The target is a type VII toxin-antitoxin system MntA family adenylyltransferase antitoxin from Lysinibacillus.

Target sequence, possibly a single domain of the protein: MQRNWQKVVVEKLATAVKPAFVIVFGYYARGSAREDSDLDIAYFADKPLSSYERFLLAGEIAQACNVDIDLVDMKTVDTVFAAQIFSSGMVIDR

Starting nanobody, numbered sequentially along the chain: QVQLVETGGGLVQPGGSLRLSCTASGFNFSVFKMTWYRQAPGKQRELVAVISGIRGSTNYTDSVRGRFTISRDNTKNMVYLQMNSLKPEDTAVYYCNVRGSESWGQGTQVTVSS

Computed backbone of the complex, before any changes:
């Protein structure tokens, strides 16, 4: 796992989509991540990405951070999932 | 484009073995988690095994644990599923997949029959 992974995530997303905010959720947000845990990242941005473009971006972040990535566009999630992300997530870029 | 091609299926007697292969292209294979699914007629597609891209850690659904082994070769962009001690309930079309893509291959048929 890259030591400065938060900075790397923010920089990659800023370049790709210029997000209004970035949230880490799941095990990394709760401090209970294990070596094999995915790094769960949600973002909100006006710039659209196709599902394929987002898939490729997740791979770029995974390579740079040396961890498996789950990358979520907040505009594509339902209200229940959005609420879970906001309630348990940690904002790393505003 | 993500492309996934499954091979290695066939007809085998109970207790037999098969090795499935999946060739992947169109993405940076080594950093992505790869998964085998299977789908029997009239059933939902179900997860069978998963292998992490970064750490290479593996996990399995309970019904195949100890009988199936997932592995990968990042130099060849291939994922494998070694299936031992096959049972009639393992009969299905097997698919490999990569999380986040919307692409599926044709799958490979495994039939376990006496």
């Amino acid at each position: 796992m890259q030591r400065n992974w938060q900075k790397v995530v923010v920089e990659k997303l800023a370049t790709a989509v210029k997000p209004a905010f970035v949230i880490v959720f799941g095990y990394y947000a709760r401090g209970s991540a294990r070596e094999d845990s995915d790094l769960d990242i949600a973002y909100f941005a006006d710039k659209p990405l196709s599902s394929y473009e987002r898939f490729l971006l997740a791979g770029e972040i995974a390579q740079a951070c040396n961890v498996d990535i789950d990358l979520v566009d907040m505009k594509t999630v339902d209200t229940v999932f959005a609420a879970q992300i906001f309630s348990s997530g940690m904002v790393i870029d505003r | 484009q993500v492309q996934l091609v499954e091979t290695g299926g066939g007809l085998v007697q109970p207790g037999g073995s098969l090795r499935l292969s999946c060739t992947a292209s169109g993405f940076n294979f080594s950093v992505f988690k790869m998964t085998w699914y299977r789908q029997a007629p009239g059933k939902q597609r179900e997860l069978v095994a998963v292998i992490s891209g970064i750490r290479g850690s593996t996990n399995y659904t309970d019904s195949v644990r100890g009988r199936f082994t997932i592995s990968r070769d990042n130099t060849k962009n291939m994922v494998y599923l070694q299936m031992n001690s096959l049972k009639p309930e393992d009969t299905a079309v097997y698919y490999c997949n990569v999380r986040g893509s919307e692409s599926w291959g044709q799958g490979t048929q495994v039939t376990v029959s006496s």

Every structure and every change in binding described here is a computer prediction, with no laboratory measurement behind it.

Q: What happens when the binder's CDR1 takes the replacement F27→Q?

A: The design underperforms the starting nanobody in silico by a wide margin. F27 rests against F55 on a target helix, whereas with glutamine no reliable binding arrangement emerges. A polar amide is probably a poor substitute for a ring beside that hydrophobic side chain.

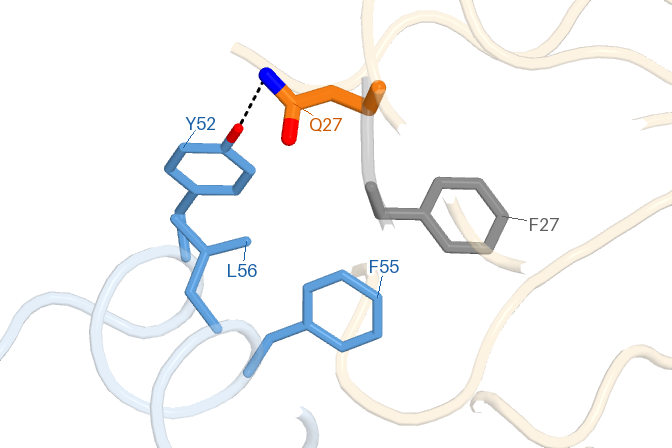
F27→Q is shown near target Y52, F55 and L56, with the old side chain gray, the new one orange and the target's residues blue. Each close-up shows one of several predicted models, with close polar atoms joined by dashes; the text follows the consensus of the predictions, so the two can differ.

Q: How does F32→L, further along CDR1, compare?

A: It also underperforms heavily in silico. The binder's F32 lies against target F55 and G59, and the leucine version cannot be placed on the target with confidence. Glycine has no side chain and leaves a flat spot on the helix, which a ring may cover better than branched leucine.

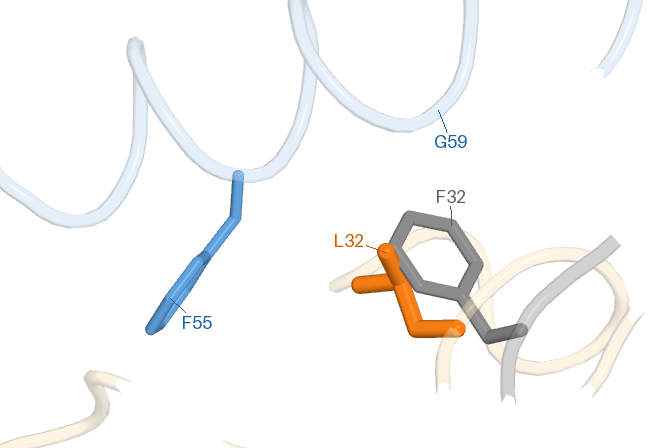
F32→L is shown with target F55 and G59.

Q: What does S101→K do in the binder's CDR3?

A: In silico, it badly underperforms the start. The small serine sits against target F55, while lysine leaves the modelled complex uncertain. A long, charged side chain may be hard to accommodate so close to that ring.

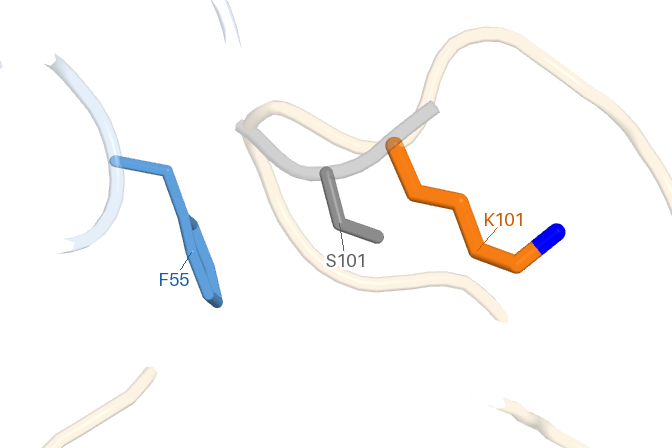
S101→K appears beside target F55.

Q: How does the binder fare with the larger aromatic of F27→W?

A: It underperforms sharply in silico. Phenylalanine's contact with target F55 gives way to a complex with no dependable orientation. Being aromatic is evidently not enough here, and the double ring may be the wrong size or shape.

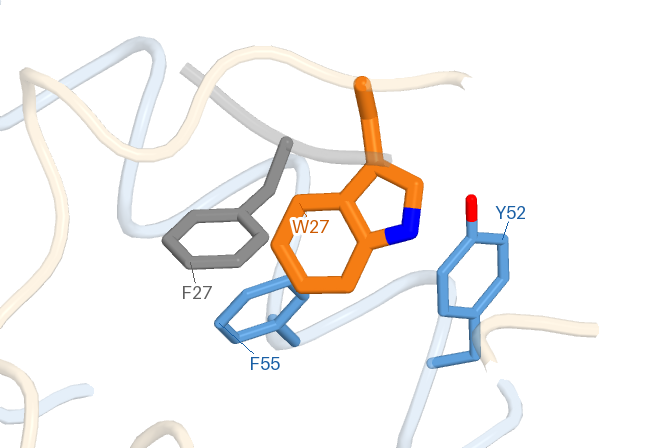
F27→W is drawn with target Y52 and F55.

Q: What follows from N28→F at the next position in CDR1?

A: This design greatly underperforms in silico. The binder's N28 only grazes target Q63, yet phenylalanine yields no trustworthy placement. So faint a contact does not explain the loss, though the asparagine might help shape its own loop.

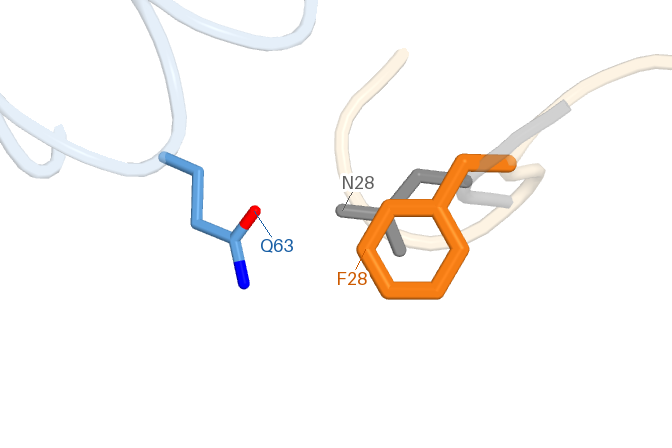
N28→F is shown next to target Q63.

Q: And the small, polar replacement N28→S?

A: It underperforms the start in silico, though less severely than phenylalanine did. Serine brushes target Q63 just as asparagine does, so the contacts again offer no explanation. With both a larger and a smaller residue losing ground, something particular to asparagine seems useful.

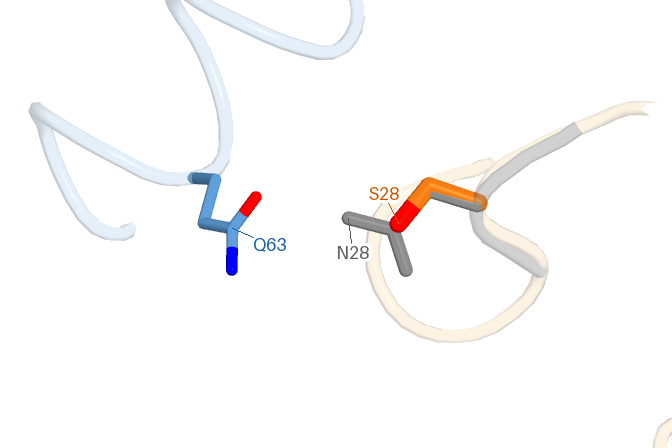
N28→S is shown next to target Q63.

Q: What is the effect of G53→W in the binder's CDR2?

A: The design outperforms the start in silico. Glycine scarcely reaches target D68, whereas tryptophan lies against target A62, N66 and V67 and forms a hydrogen bond with D68. It appears to fill unused space where the helix gives way to a loop.

Nearby, binder K33 gains contact with target D68, binder I54 loses its own contact there, and binder R55 no longer rests against target E35. W53 is carried forward in what is now the best design so far.

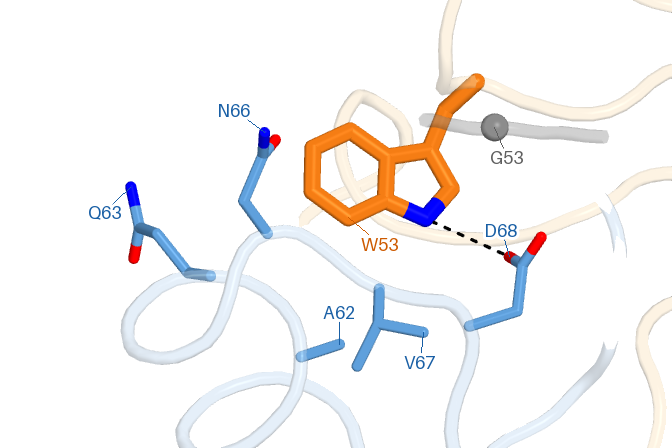
G53→W is shown among target A62, Q63, N66, V67 and D68.

Q: With W53 in place, what comes of V98→M in CDR3?

A: It underperforms the best design so far by a large margin in silico. The binder's V98 touches target F55, but methionine gives no convincing complex. Both residues are hydrophobic, which suggests that valine's compact shape matters.

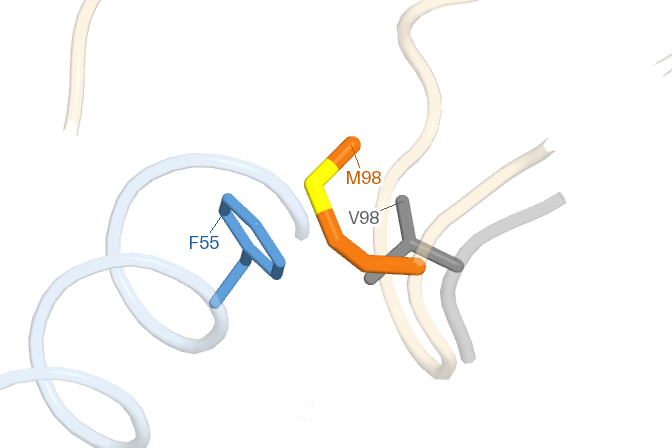
V98→M appears beside target F55.

Q: How does the binder respond to F27→H?

A: It severely underperforms in silico. Where phenylalanine meets target F55, histidine leaves the binding arrangement unresolved. Its ring is smaller and more polar, and probably cannot supply the same snug hydrophobic contact.

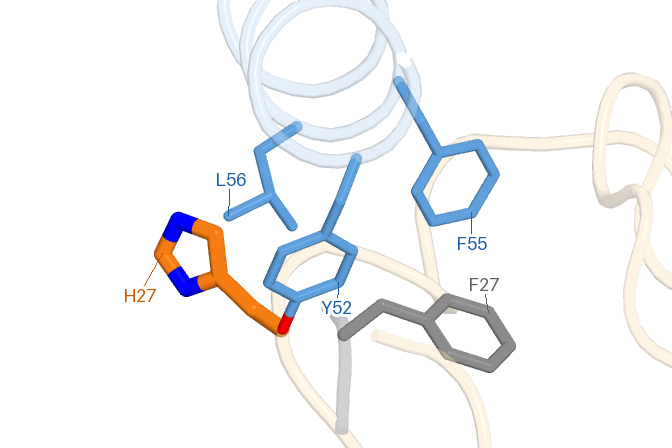
The F27→H variant is laid onto the earlier design's pose, with target Y52, F55 and L56.

Q: What does V31→Y in CDR1 bring?

A: The design underperforms the best design so far in silico. The binder's V31 contacts target G59 and Q63, and tyrosine keeps only Q63. Binder R55 regains contact with target E35, but that does not make up the difference. The short valine seems better able to nestle against the helix.

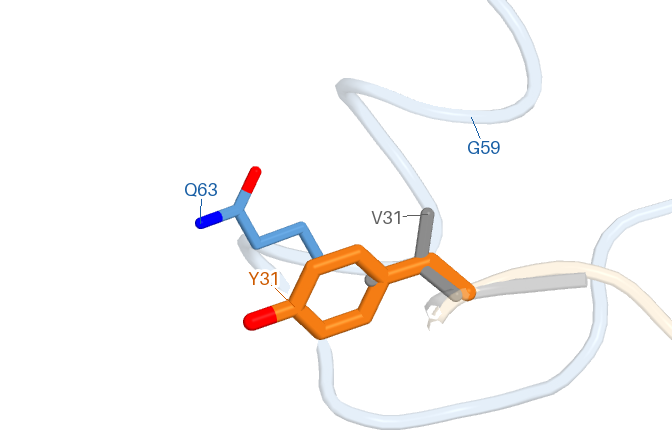
V31→Y is drawn with target G59 and Q63.

Q: What about F32→Y, one position along in the binder?

A: In silico, this design outperforms the best design so far. Tyrosine preserves phenylalanine's contacts with target F55 and G59 and adds hydrogen bonding to the backbone of both. Taken with the leucine result, this suggests that the ring provides the fit and the hydroxyl adds a polar anchor. Y32 joins W53 in the best design so far.

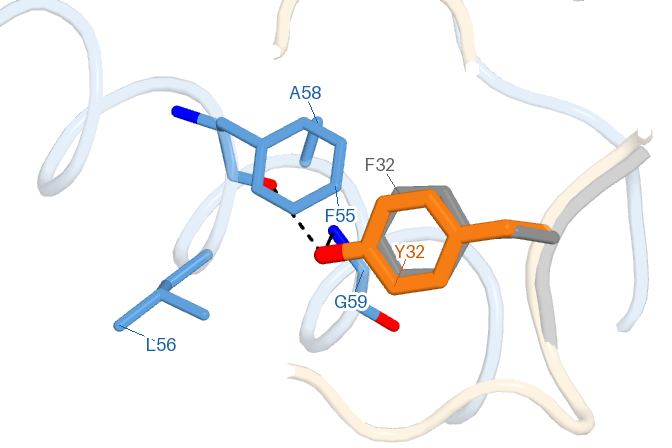
F32→Y is shown against target F55, L56, A58 and G59.

Q: On the binder carrying Y32 and W53, how does F27→R perform?

A: It underperforms steeply in silico. With arginine in place of the ring that meets target F55, the complex can no longer be modelled reliably. A flexible, charged side chain presumably suits this hydrophobic spot poorly.

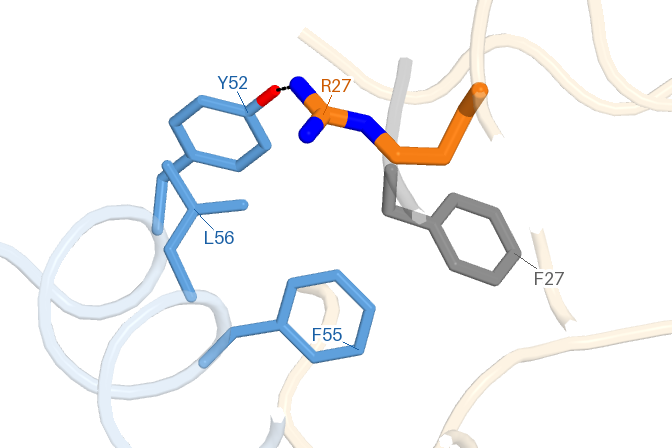
F27→R is drawn near target Y52, F55 and L56.

Q: What results from I54→K in CDR2?

A: The design underperforms the best design so far in silico. The binder's I54 lies against target N66 and V67. Lysine stays against N66 and hydrogen bonds to its backbone, but lets go of V67, and binder S52 loses its hydrogen bond to target D68. The new bond apparently does not repay those losses.

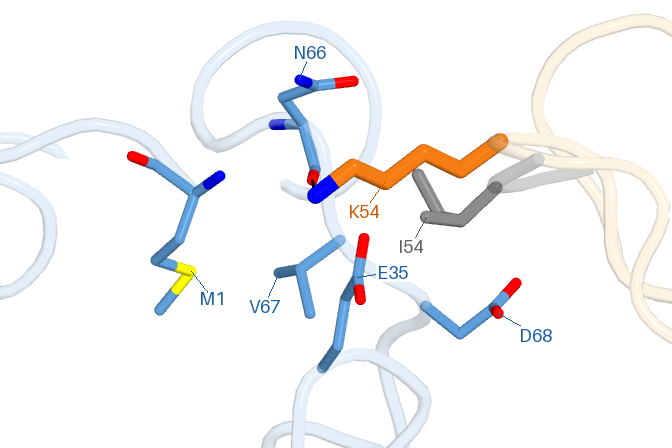
I54→K is shown with target M1, E35, N66, V67 and D68.

Q: Where does S52→T, in the same binder loop, leave the design?

A: It roughly matches the best design so far in silico. Serine hydrogen bonds to target D68, while threonine makes only glancing contact. That bond seems dispensable on its own, perhaps because binder W53 also bonds to D68. With no gain from the replacement, S52 stays.

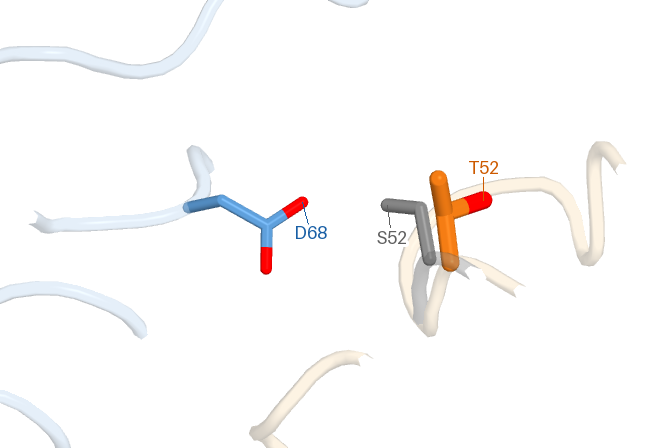
S52→T appears beside target D68.

Q: What happens with W53→D in the binder's CDR2?

A: The design underperforms in silico. Tryptophan contacts target A62, N66 and V67 and hydrogen bonds to D68, whereas aspartate holds no lasting contact with the target. Binder I54 picks up target A62, and binder R55 trades its salt bridge with target E35 for a hydrogen bond to that residue's backbone.

Like the original glycine, aspartate probably leaves too much surface uncovered, and its negative charge may also be unwelcome near target D68.

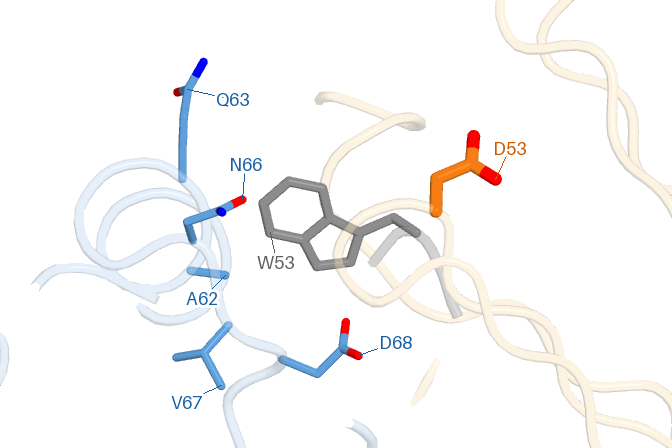
W53→D is shown among target A62, Q63, N66, V67 and D68.

Q: How does R99→Y in CDR3 turn out?

A: In silico, it underperforms the best design so far by a long way. The binder's R99 forms a salt bridge with target D38 and rests against target D70. Tyrosine keeps the D70 contact and adds a hydrogen bond there, but the salt bridge is gone. This acidic patch appears to favor a positive charge over a neutral hydrogen bond donor.

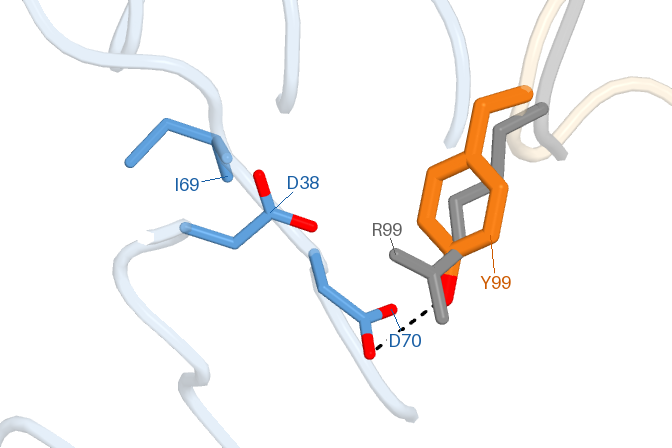
R99→Y is drawn with target D38, I69 and D70.

Q: What does the neighboring binder replacement V98→F do?

A: It drastically underperforms in silico. Valine sits against target F55, but phenylalanine gives no credible placement of the binder. As methionine also fared badly, the likely explanation is too little room for a larger side chain.

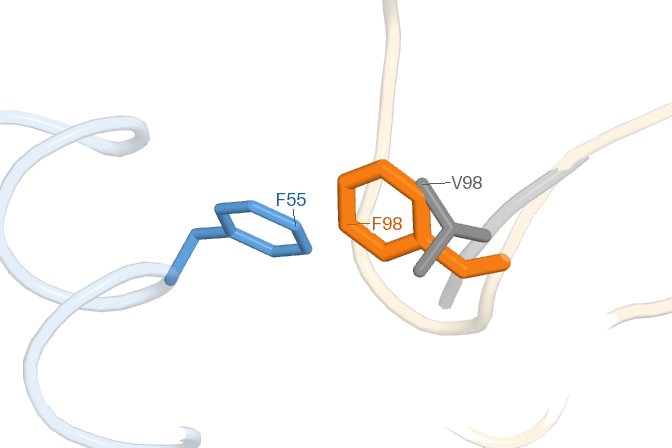
The V98→F variant is laid onto the earlier design's pose, beside target F55.

Q: How does the aliphatic replacement F27→I work out in CDR1?

A: It greatly underperforms the best design so far in silico. Isoleucine keeps the contact with target F55 and even reaches target L56. However, binder V2 loses contact with target Y52, binder G26 loses its backbone hydrogen bond to that tyrosine, and binder R99 parts from target D70. Phenylalanine may therefore help position its neighbors as well as touch the target.

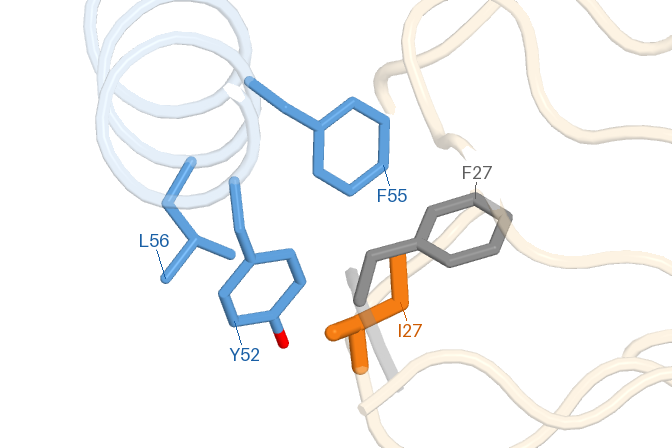
F27→I is shown near target Y52, F55 and L56.

The best design overall carries G53→W and F32→Y. It outperforms the starting nanobody in silico by a wide margin, and its interface is predicted with confidence.

Final sequence: QVQLVETGGGLVQPGGSLRLSCTASGFNFSVYKMTWYRQAPGKQRELVAVISWIRGSTNYTDSVRGRFTISRDNTKNMVYLQMNSLKPEDTAVYYCNVRGSESWGQGTQVTVSS

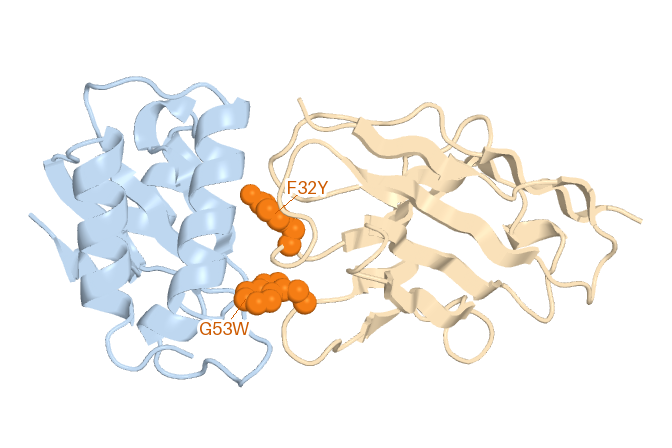
The whole final complex is shown with the target pale blue, the binder pale orange and the changed side chains, Y32 and W53, as orange spheres.

The predictions favor a close fit around target F55, which is surrounded by binder V2, F27, Y32, V98 and S101. Position 27 prefers phenylalanine to all five alternatives tried. Position 32 does best with tyrosine, whose ring covers the helix while it hydrogen bonds to the backbone. Compact side chains are favored at binder positions 31, 98 and 101, and asparagine at 28 for reasons the contacts do not reveal.

Along the target stretch from A62 to D68, the predictions favor a large aromatic that can hydrogen bond, tryptophan, at binder position 53, with hydrophobic isoleucine beside it at 54. Either serine or threonine serves at 52. The target's acidic loop residues are met by positive charges, with binder K33 and R99 pairing with D38 and binder R55 with E35, although only R99 was tested by replacement.

The changes predicted to weaken binding, and so best avoided, are replacing the binder's F27 or N28, enlarging the small residues that face the target helix, removing the ring at 32, putting aspartate at 53 or lysine at 54, and giving up the charge at 99.